# Fitting a nanobody to a DUF2513 protein

The target is a DUF2513 domain-containing protein from Gammaproteobacteria, and this sequence may be just one domain of it.

Target sequence: MKEYESVEKILHDFSQLEKNNIFPFLREEFGTINTAYLLYQAIDQGVDIYAYLVNGKSIIEFDVSNTDNSISKNEIITVEEYAKTIQGKGKAKLVARNNLNALLKKAITQ

The site is largely helical, with strand and loop residues alongside, and it mixes hydrophobic and charged side chains. The binder is a 113-residue nanobody that meets it with all three CDR loops and part of its framework.

Starting binder: QVQLQESGGGLVQAGGSLRLSCAASGNTFFLTIMGWYRQAPGKEREFVAAIMGVSRTYYADSVKGRFTISRDNAKNTVYLQMNSLKPEDTAVYYCASGDHDYWGQGTQVTVSS

Here is the predicted structure of the unmutated complex.
Amino acid sequence: MKEYESVEKILHDFSQLEKNNIFPFLREEFGTINTAYLLYQAIDQGVDIYAYLVNGKSIIEFDVSNTDNSISKNEIITVEEYAKTIQGKGKAKLVARNNLNALLKKAITQ
Amino acid sequence: QVQLQESGGGLVQAGGSLRLSCAASGNTFFLTIMGWYRQAPGKEREFVAAIMGVSRTYYADSVKGRFTISRDNAKNTVYLQMNSLKPEDTAVYYCASGDHDYWGQGTQVTVSS
């Protein structure tokens, strides 16, 4: 990420990436999509890692190349499987549980 | 299609507070990023605040510490809490999707000295 880019440009670029690359990829993986919500992201050298909660049931993690926006699937797990990994003490796990619960609530209302 | 509807604008004295709401309806699947923008008469639209996903927030320097963006995921509604308002905050405030494809009609905020 260039240090002098505006916040507005960064957010717009992500929205374009989501519309043009991520959502088409999710449709290929899942077919019918009723909801798809960003669960977490992480920056790594050469790629950004994303995870989405899809249809309130599945979590897909994938890499997006910083050079050409190509997408490489890492894994698909269930909400139940993911929930087990974020049990326990600590601020990071509490934040992860709160985020998951908020997105499940949103998926239910759709 | 997505419809965005702002509310909560009005006239307020400097130092006061207002809370704006943006209700989204329709196919809200594409609303990972929602933002607030404002435009004063004779000026270009400017970024105010944005929320990405559940809780990641961004603010223009001019409003940081005074404005808070939040969202209620169950209601598909985004909020802008505006505190310590100044006359220079006077503008029409718009909510918009992150890709700028969808905009609300705007709500007027007027801050008197």

Nothing here has been made or tested in a lab: structures and outcomes alike are computed. Numbering runs sequentially along each chain, not by an antibody scheme. Each round makes one change to the parent, the best design so far.

## CDR2 and CDR1 on the helical face

Round one is Y58V, in the binder's CDR2, where tyrosine packs against the target's V7 and L11. Carrying Y58V, the binder is predicted to bind far worse than the parent. No reliable pose emerges, but valine is probably too short to cover these hydrophobic side chains.

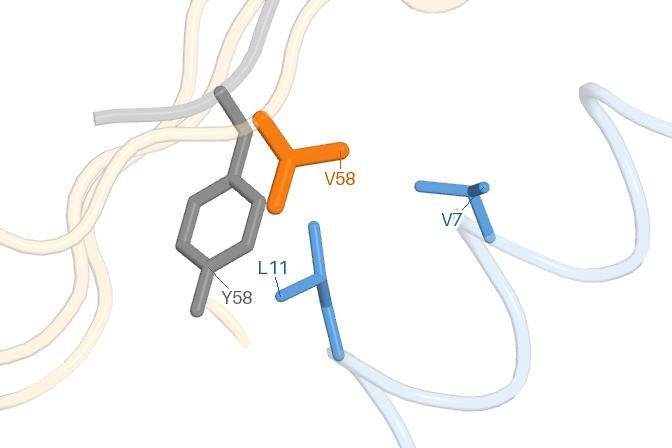
Y58V beside target V7 and L11, with the old side chain in gray, the new one in orange and target residues in blue. These views use one predicted model apiece and draw its polar contacts as dashes; the text goes by what most predictions agree on, which may be fewer bonds.

Next comes V54F, also in CDR2, at a valine resting on the target's N99 and L103. With this change, the complex is expected to form less readily. Its geometry is uncertain, though a rigid ring may be too bulky for the spot.

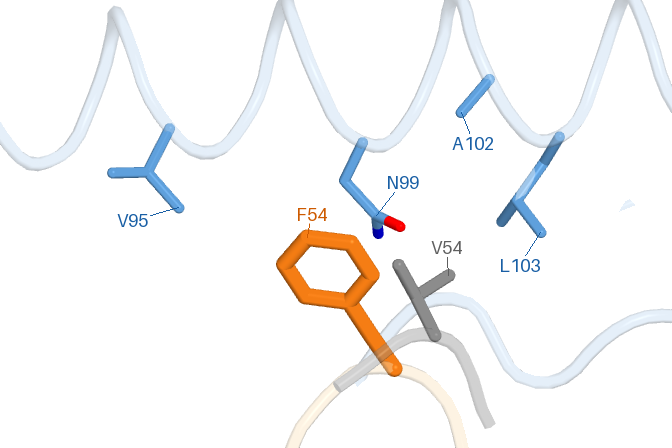
V54F with target V95, N99, A102 and L103.

T32I moves to CDR1. The binder's threonine lies against target F14, E18 and L38, and hydrogen-bonds to E18. Our model estimates that T32I diminishes binding, and it cannot place the variant with confidence. Isoleucine keeps threonine's branched shape but lacks its hydroxyl, so the lost bond to glutamate is a likely cause.

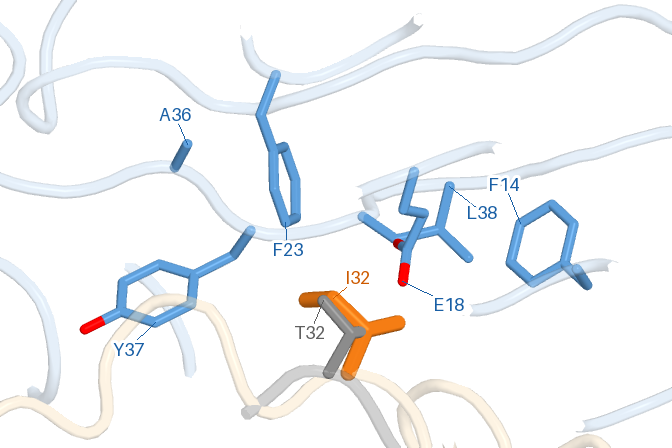
T32I among target F14, E18, F23 and L38.

T32M replaces the same threonine, the partner of target E18, with a longer, flexible side chain. Following T32M, the complex shows impaired binding in the prediction. Again the pose is unresolved. Methionine can adapt its shape, but it has no hydroxyl to offer E18 either.

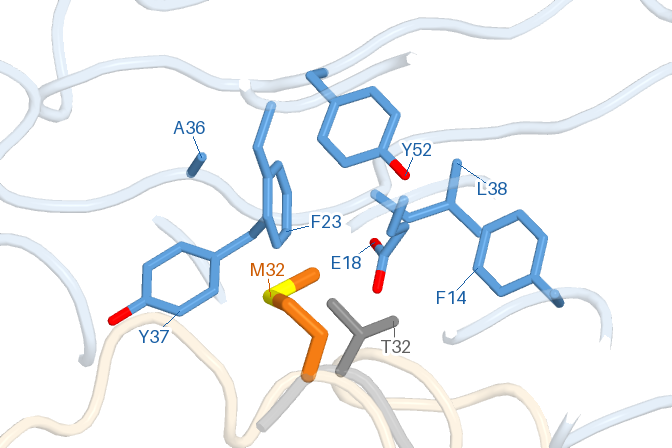
T32M near target F14, E18, Y37 and L38.

Back in CDR2, M52H swaps out a methionine that sits on the target's F14 and L38. As a result, predicted affinity drops sharply. There is no dependable pose to inspect, but histidine's polar ring is plausibly a poor partner for two greasy side chains.

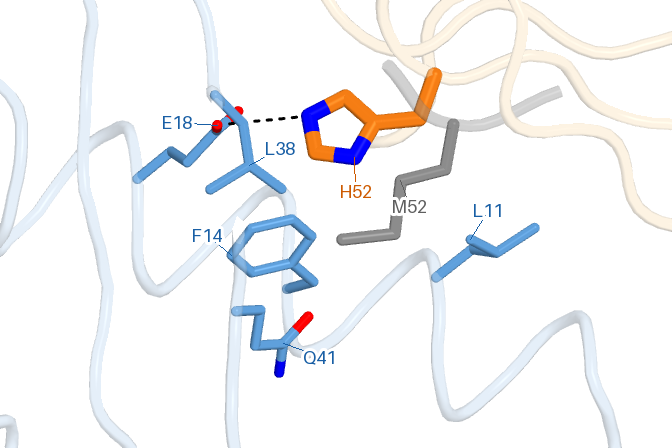
M52H with target L11, F14, L38 and Q41.

## CDR3, the base of CDR2 and the CDR1 edge

D101Q neutralizes a CDR3 aspartate that forms a salt bridge with target K19. Following D101Q, the modelled complex is about as stable as the parent's, so the parent stays. Glutamine finds no steady partner, while binder T32 and H100 lose their packing on target E18 and E8, respectively. This bridge seems dispensable, perhaps because the binder's D99 also pairs with K19.

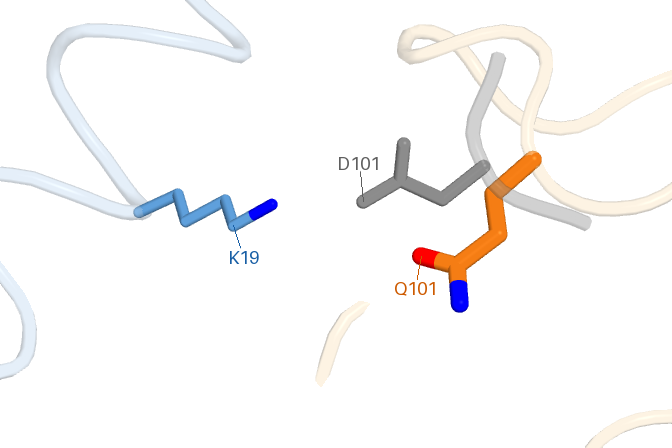
D101Q next to target K19.

A50W puts the largest side chain at the base of CDR2, where alanine only grazes target L11. Carrying it, the binder is predicted to bind much worse than the parent, with no convincing pose. The light contact probably does not mean there is room to spare, and tryptophan may wedge the proteins apart.

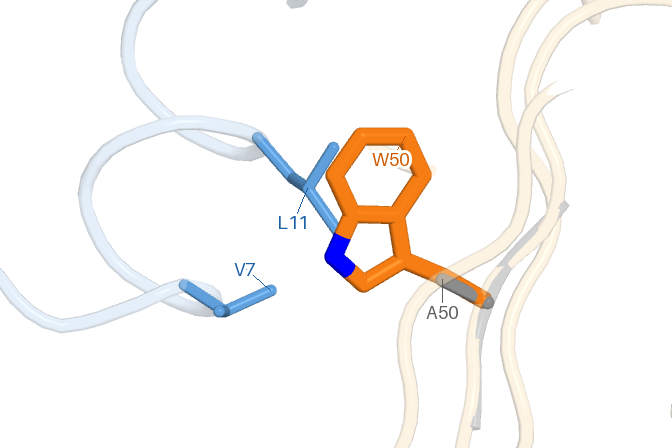
A50W, laid onto the parent's pose, beside target V7 and L11.

F29V shrinks a CDR1 phenylalanine that lies across the target's F23, I33, T35 and A36. With valine there, the complex is expected to form more readily, and this design becomes the parent. V29 packs only on T35, and binder H100 loses touch with target E8. The contacts don't explain the gain, though the rigid ring may have been an awkward fit.

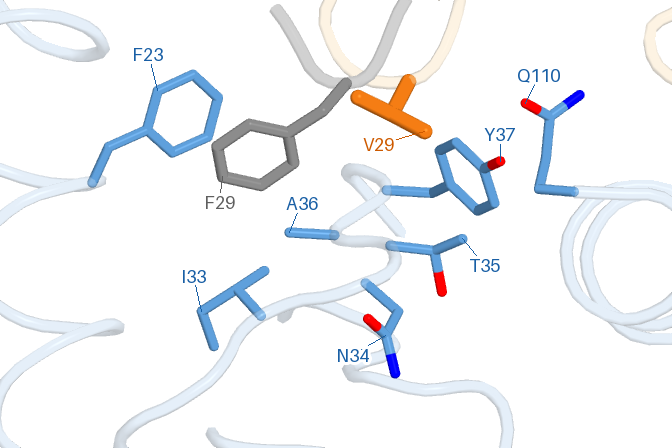
F29V with target F23, I33, T35 and A36.

## Around the target's F14, L103 and E18

M52R introduces a positive charge where the new parent's methionine packs on target F14. Our model estimates that this greatly diminishes binding, and it finds no trustworthy pose. Arginine is long and flexible like methionine, so, together with the histidine result, this suggests that the position dislikes polar groups.

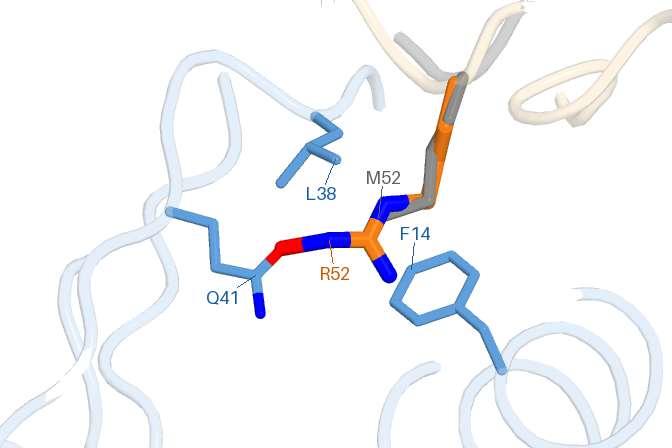
M52R near target F14, L38 and Q41.

V54L adds a single carbon to the binder's valine against target N99 and L103. Following V54L, the complex shows impaired predicted binding. Leucine touches the same residues, so the contacts alone give no reason. With phenylalanine also losing, a compact side chain seems to fit best.

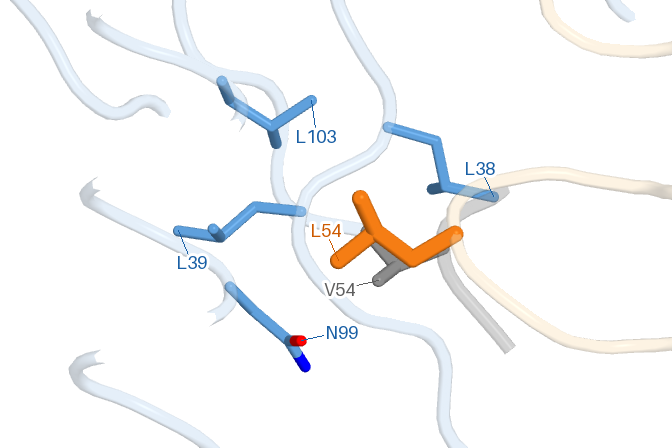
V54L with target L38, L39, N99 and L103.

T32M returns, now on the parent carrying V29, whose threonine packs on target F14 and L38 and hydrogen-bonds to E18. As a result of the change, computed affinity decreases. Methionine lies against target E18, F23 and Y37 without that bond, and the pose shifts. Binder F30 reaches target R27 and the binder's own Y37 bonds to E8, but binder T28, V29 and F47 lose their holds on Q110, T35 and V7. The threonine may help keep the whole interface in register.

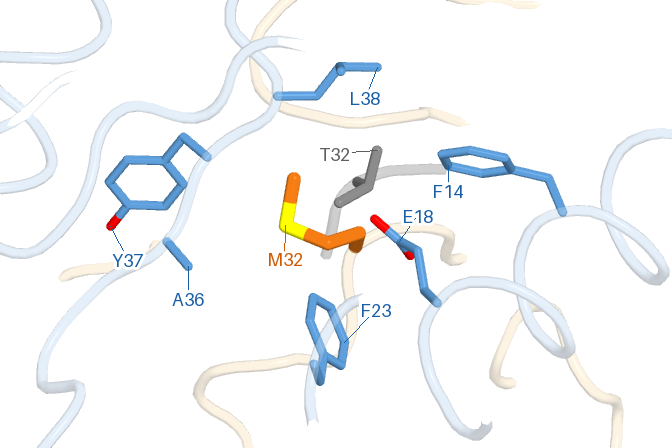
T32M among target F14, E18, F23 and Y37.

T32V is a closer test of the bond to target E18, since valine is nearly threonine's shape with a methyl in place of the hydroxyl. Following T32V, the complex is predicted to be less stable. Valine packs only on E18. Binder Y37 and H100 gain contacts around target E8, while F47 and N73 slip off V7 and L103. Every replacement tried here lacks the hydroxyl, which points to the hydrogen bond as the feature that matters.

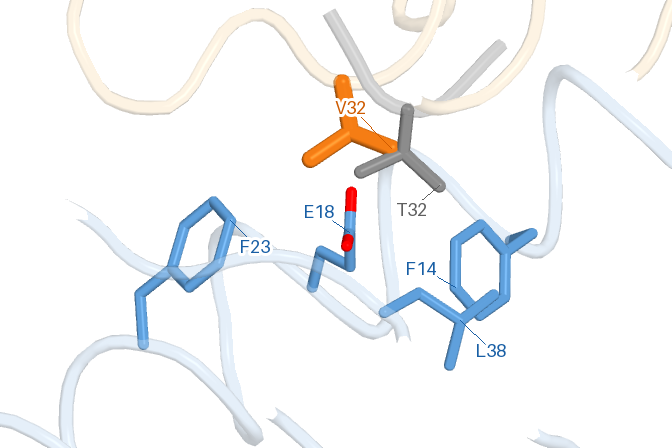
T32V with target F14, E18, F23 and L38.

## The flanks of the site

Y58W enlarges the binder's aromatic residue over target V7 and L11. Carrying Y58W, the binder is predicted to bind better than the parent, and the change is kept. Tryptophan holds both contacts and extends to I10, while binder N73 picks up target A102. Set beside the valine result, this suggests that the patch rewards broad hydrophobic cover, which a flat double ring supplies.

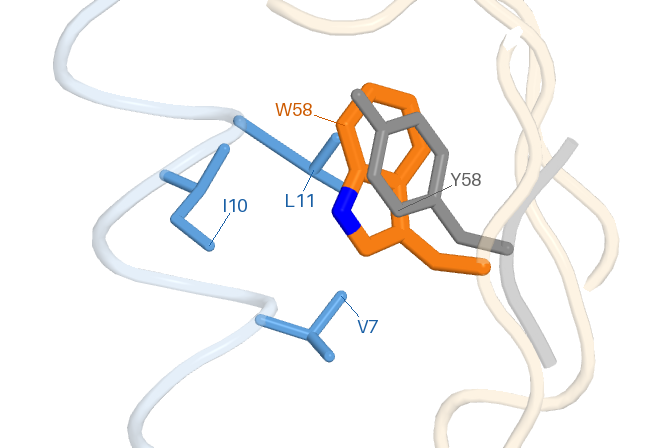
Y58W beside target V7, I10 and L11.

V29M lengthens the CDR1 valine, which in the current parent touches target F23 and T35. With methionine, the complex is expected to form more readily, making this the new parent. M29 spans target F23, I33, T35 and A36, and the neighboring binder T28 gains packing on K106 and Q110 and a backbone hydrogen bond to Q110. Methionine covers the same residues as the original phenylalanine, so its advantage may lie in a flexible chain that molds to the surface.

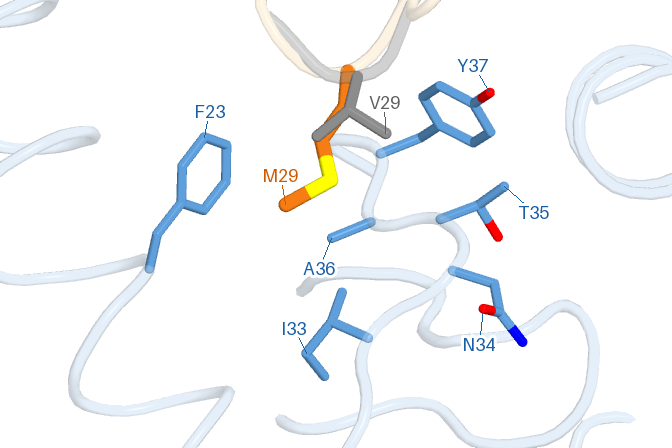
V29M with target F23, I33, T35 and A36.

G26T adds a side chain to a CDR1 glycine whose backbone hydrogen-bonds to target Q110. Our model estimates that G26T severely diminishes binding. Threonine merely brushes T109 and Q110, and binder T28 loses its packing on K106 and hydrogen bonds to target Y37 and Q110. Binder F47, M52 and V54 gain contacts, evidently not enough to compensate. Glycine may allow a loop shape that a branched residue cannot adopt.

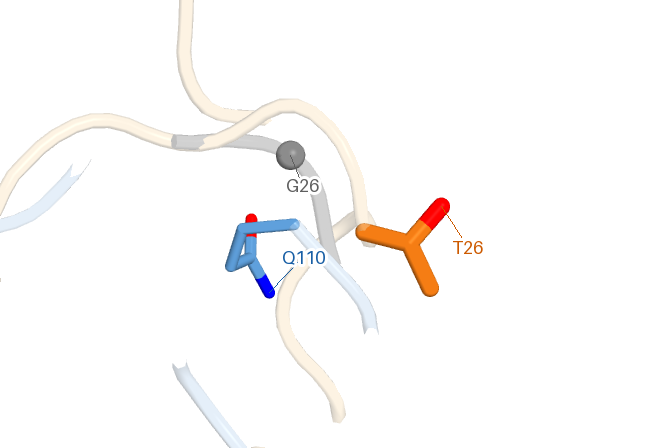
G26T next to target Q110.

## Along the target's L11 to K19 stretch

I33H changes the binder's isoleucine in CDR1, which packs on target L11 and F14. Following I33H, the complex shows badly impaired binding in the model. Histidine still touches L11 and even hydrogen-bonds to its backbone and to S15, but it leaves F14, and binder A50 loses L11. The new bonds probably cannot repay the lost hydrophobic packing and the cost of taking a polar ring out of water.

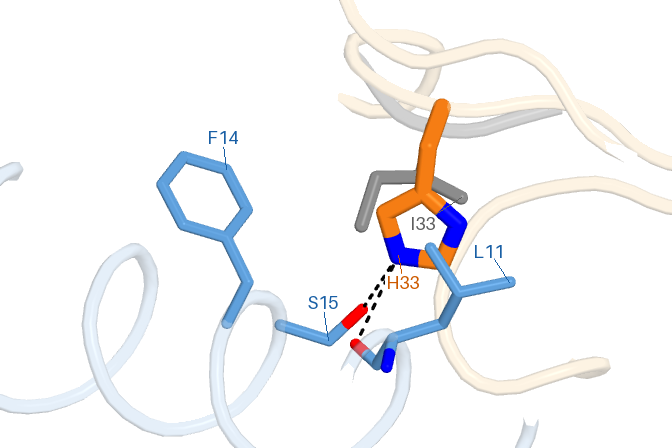
I33H with target L11, F14 and S15.

D99L replaces a CDR3 aspartate that packs and forms a salt bridge with target K19, and makes a backbone hydrogen bond with S15. As a result, predicted affinity falls steeply. Leucine only skims E8, L11, H12 and S15, and binder T28 comes off target K106. Unlike D101, this aspartate appears to be an anchor, likely because it combines charge pairing, packing and a hydrogen bond.

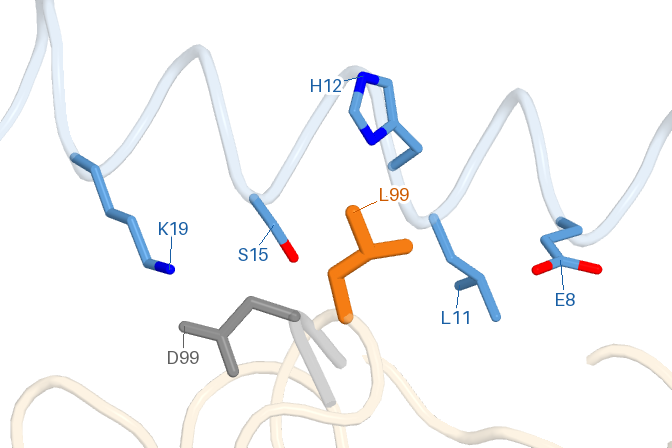
D99L among target E8, L11, H12, S15 and K19.

M52L exchanges the binder's methionine on target F14 for another nonpolar residue of similar size. Following M52L, the modelled complex is about equally stable, and the parent is retained. Leucine packs on F14 and L38, and binder R56 bonds to target Q41, while T28 gives up packing and a backbone bond with Q110. In contrast to histidine and arginine, leucine preserves the hydrophobic character this spot seems to need.

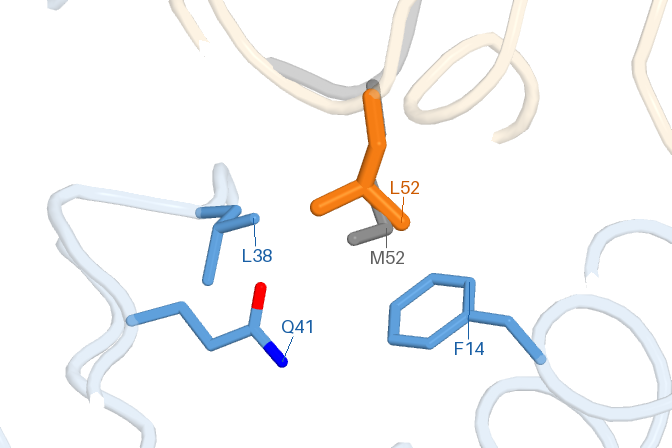
M52L with target F14, L38 and Q41.

## What this target wants

The best design overall carries Y58W and F29M, the latter reached by way of valine. It is predicted to bind far better than the starting nanobody, with a confidently modelled interface.

Final binder: QVQLQESGGGLVQAGGSLRLSCAASGNTMFLTIMGWYRQAPGKEREFVAAIMGVSRTWYADSVKGRFTISRDNAKNTVYLQMNSLKPEDTAVYYCASGDHDYWGQGTQVTVSS

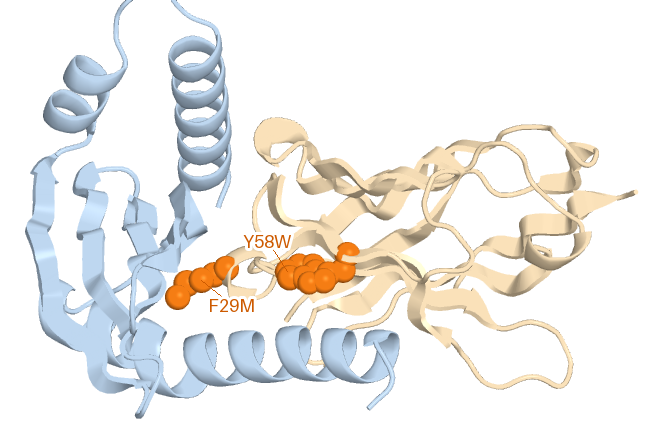
The final complex, with the target in pale blue, the binder in pale orange and side chains that differ from the start as orange spheres.

The predictions favor nonpolar cover for the target's V7, I10, L11 and F14. On the binder, that means a large aromatic at 58, with tryptophan the best tried, isoleucine at 33, and methionine or leucine at 52. At 29, flexible methionine is the preferred partner for target F23, I33, T35 and A36.

They also favor specific polar links around that core: binder T32's hydroxyl to target E18, D99's charge and backbone to K19 and S15, and G26's backbone to Q110, with T28 bonding alongside. The salt bridge from binder D101 looks optional.

The changes to avoid, on these predictions, are a small residue at binder position 58, tryptophan at 50, extra bulk at 54, a branched side chain at 26, polar residues at 33 or 52, and nonpolar ones at 32 or 99.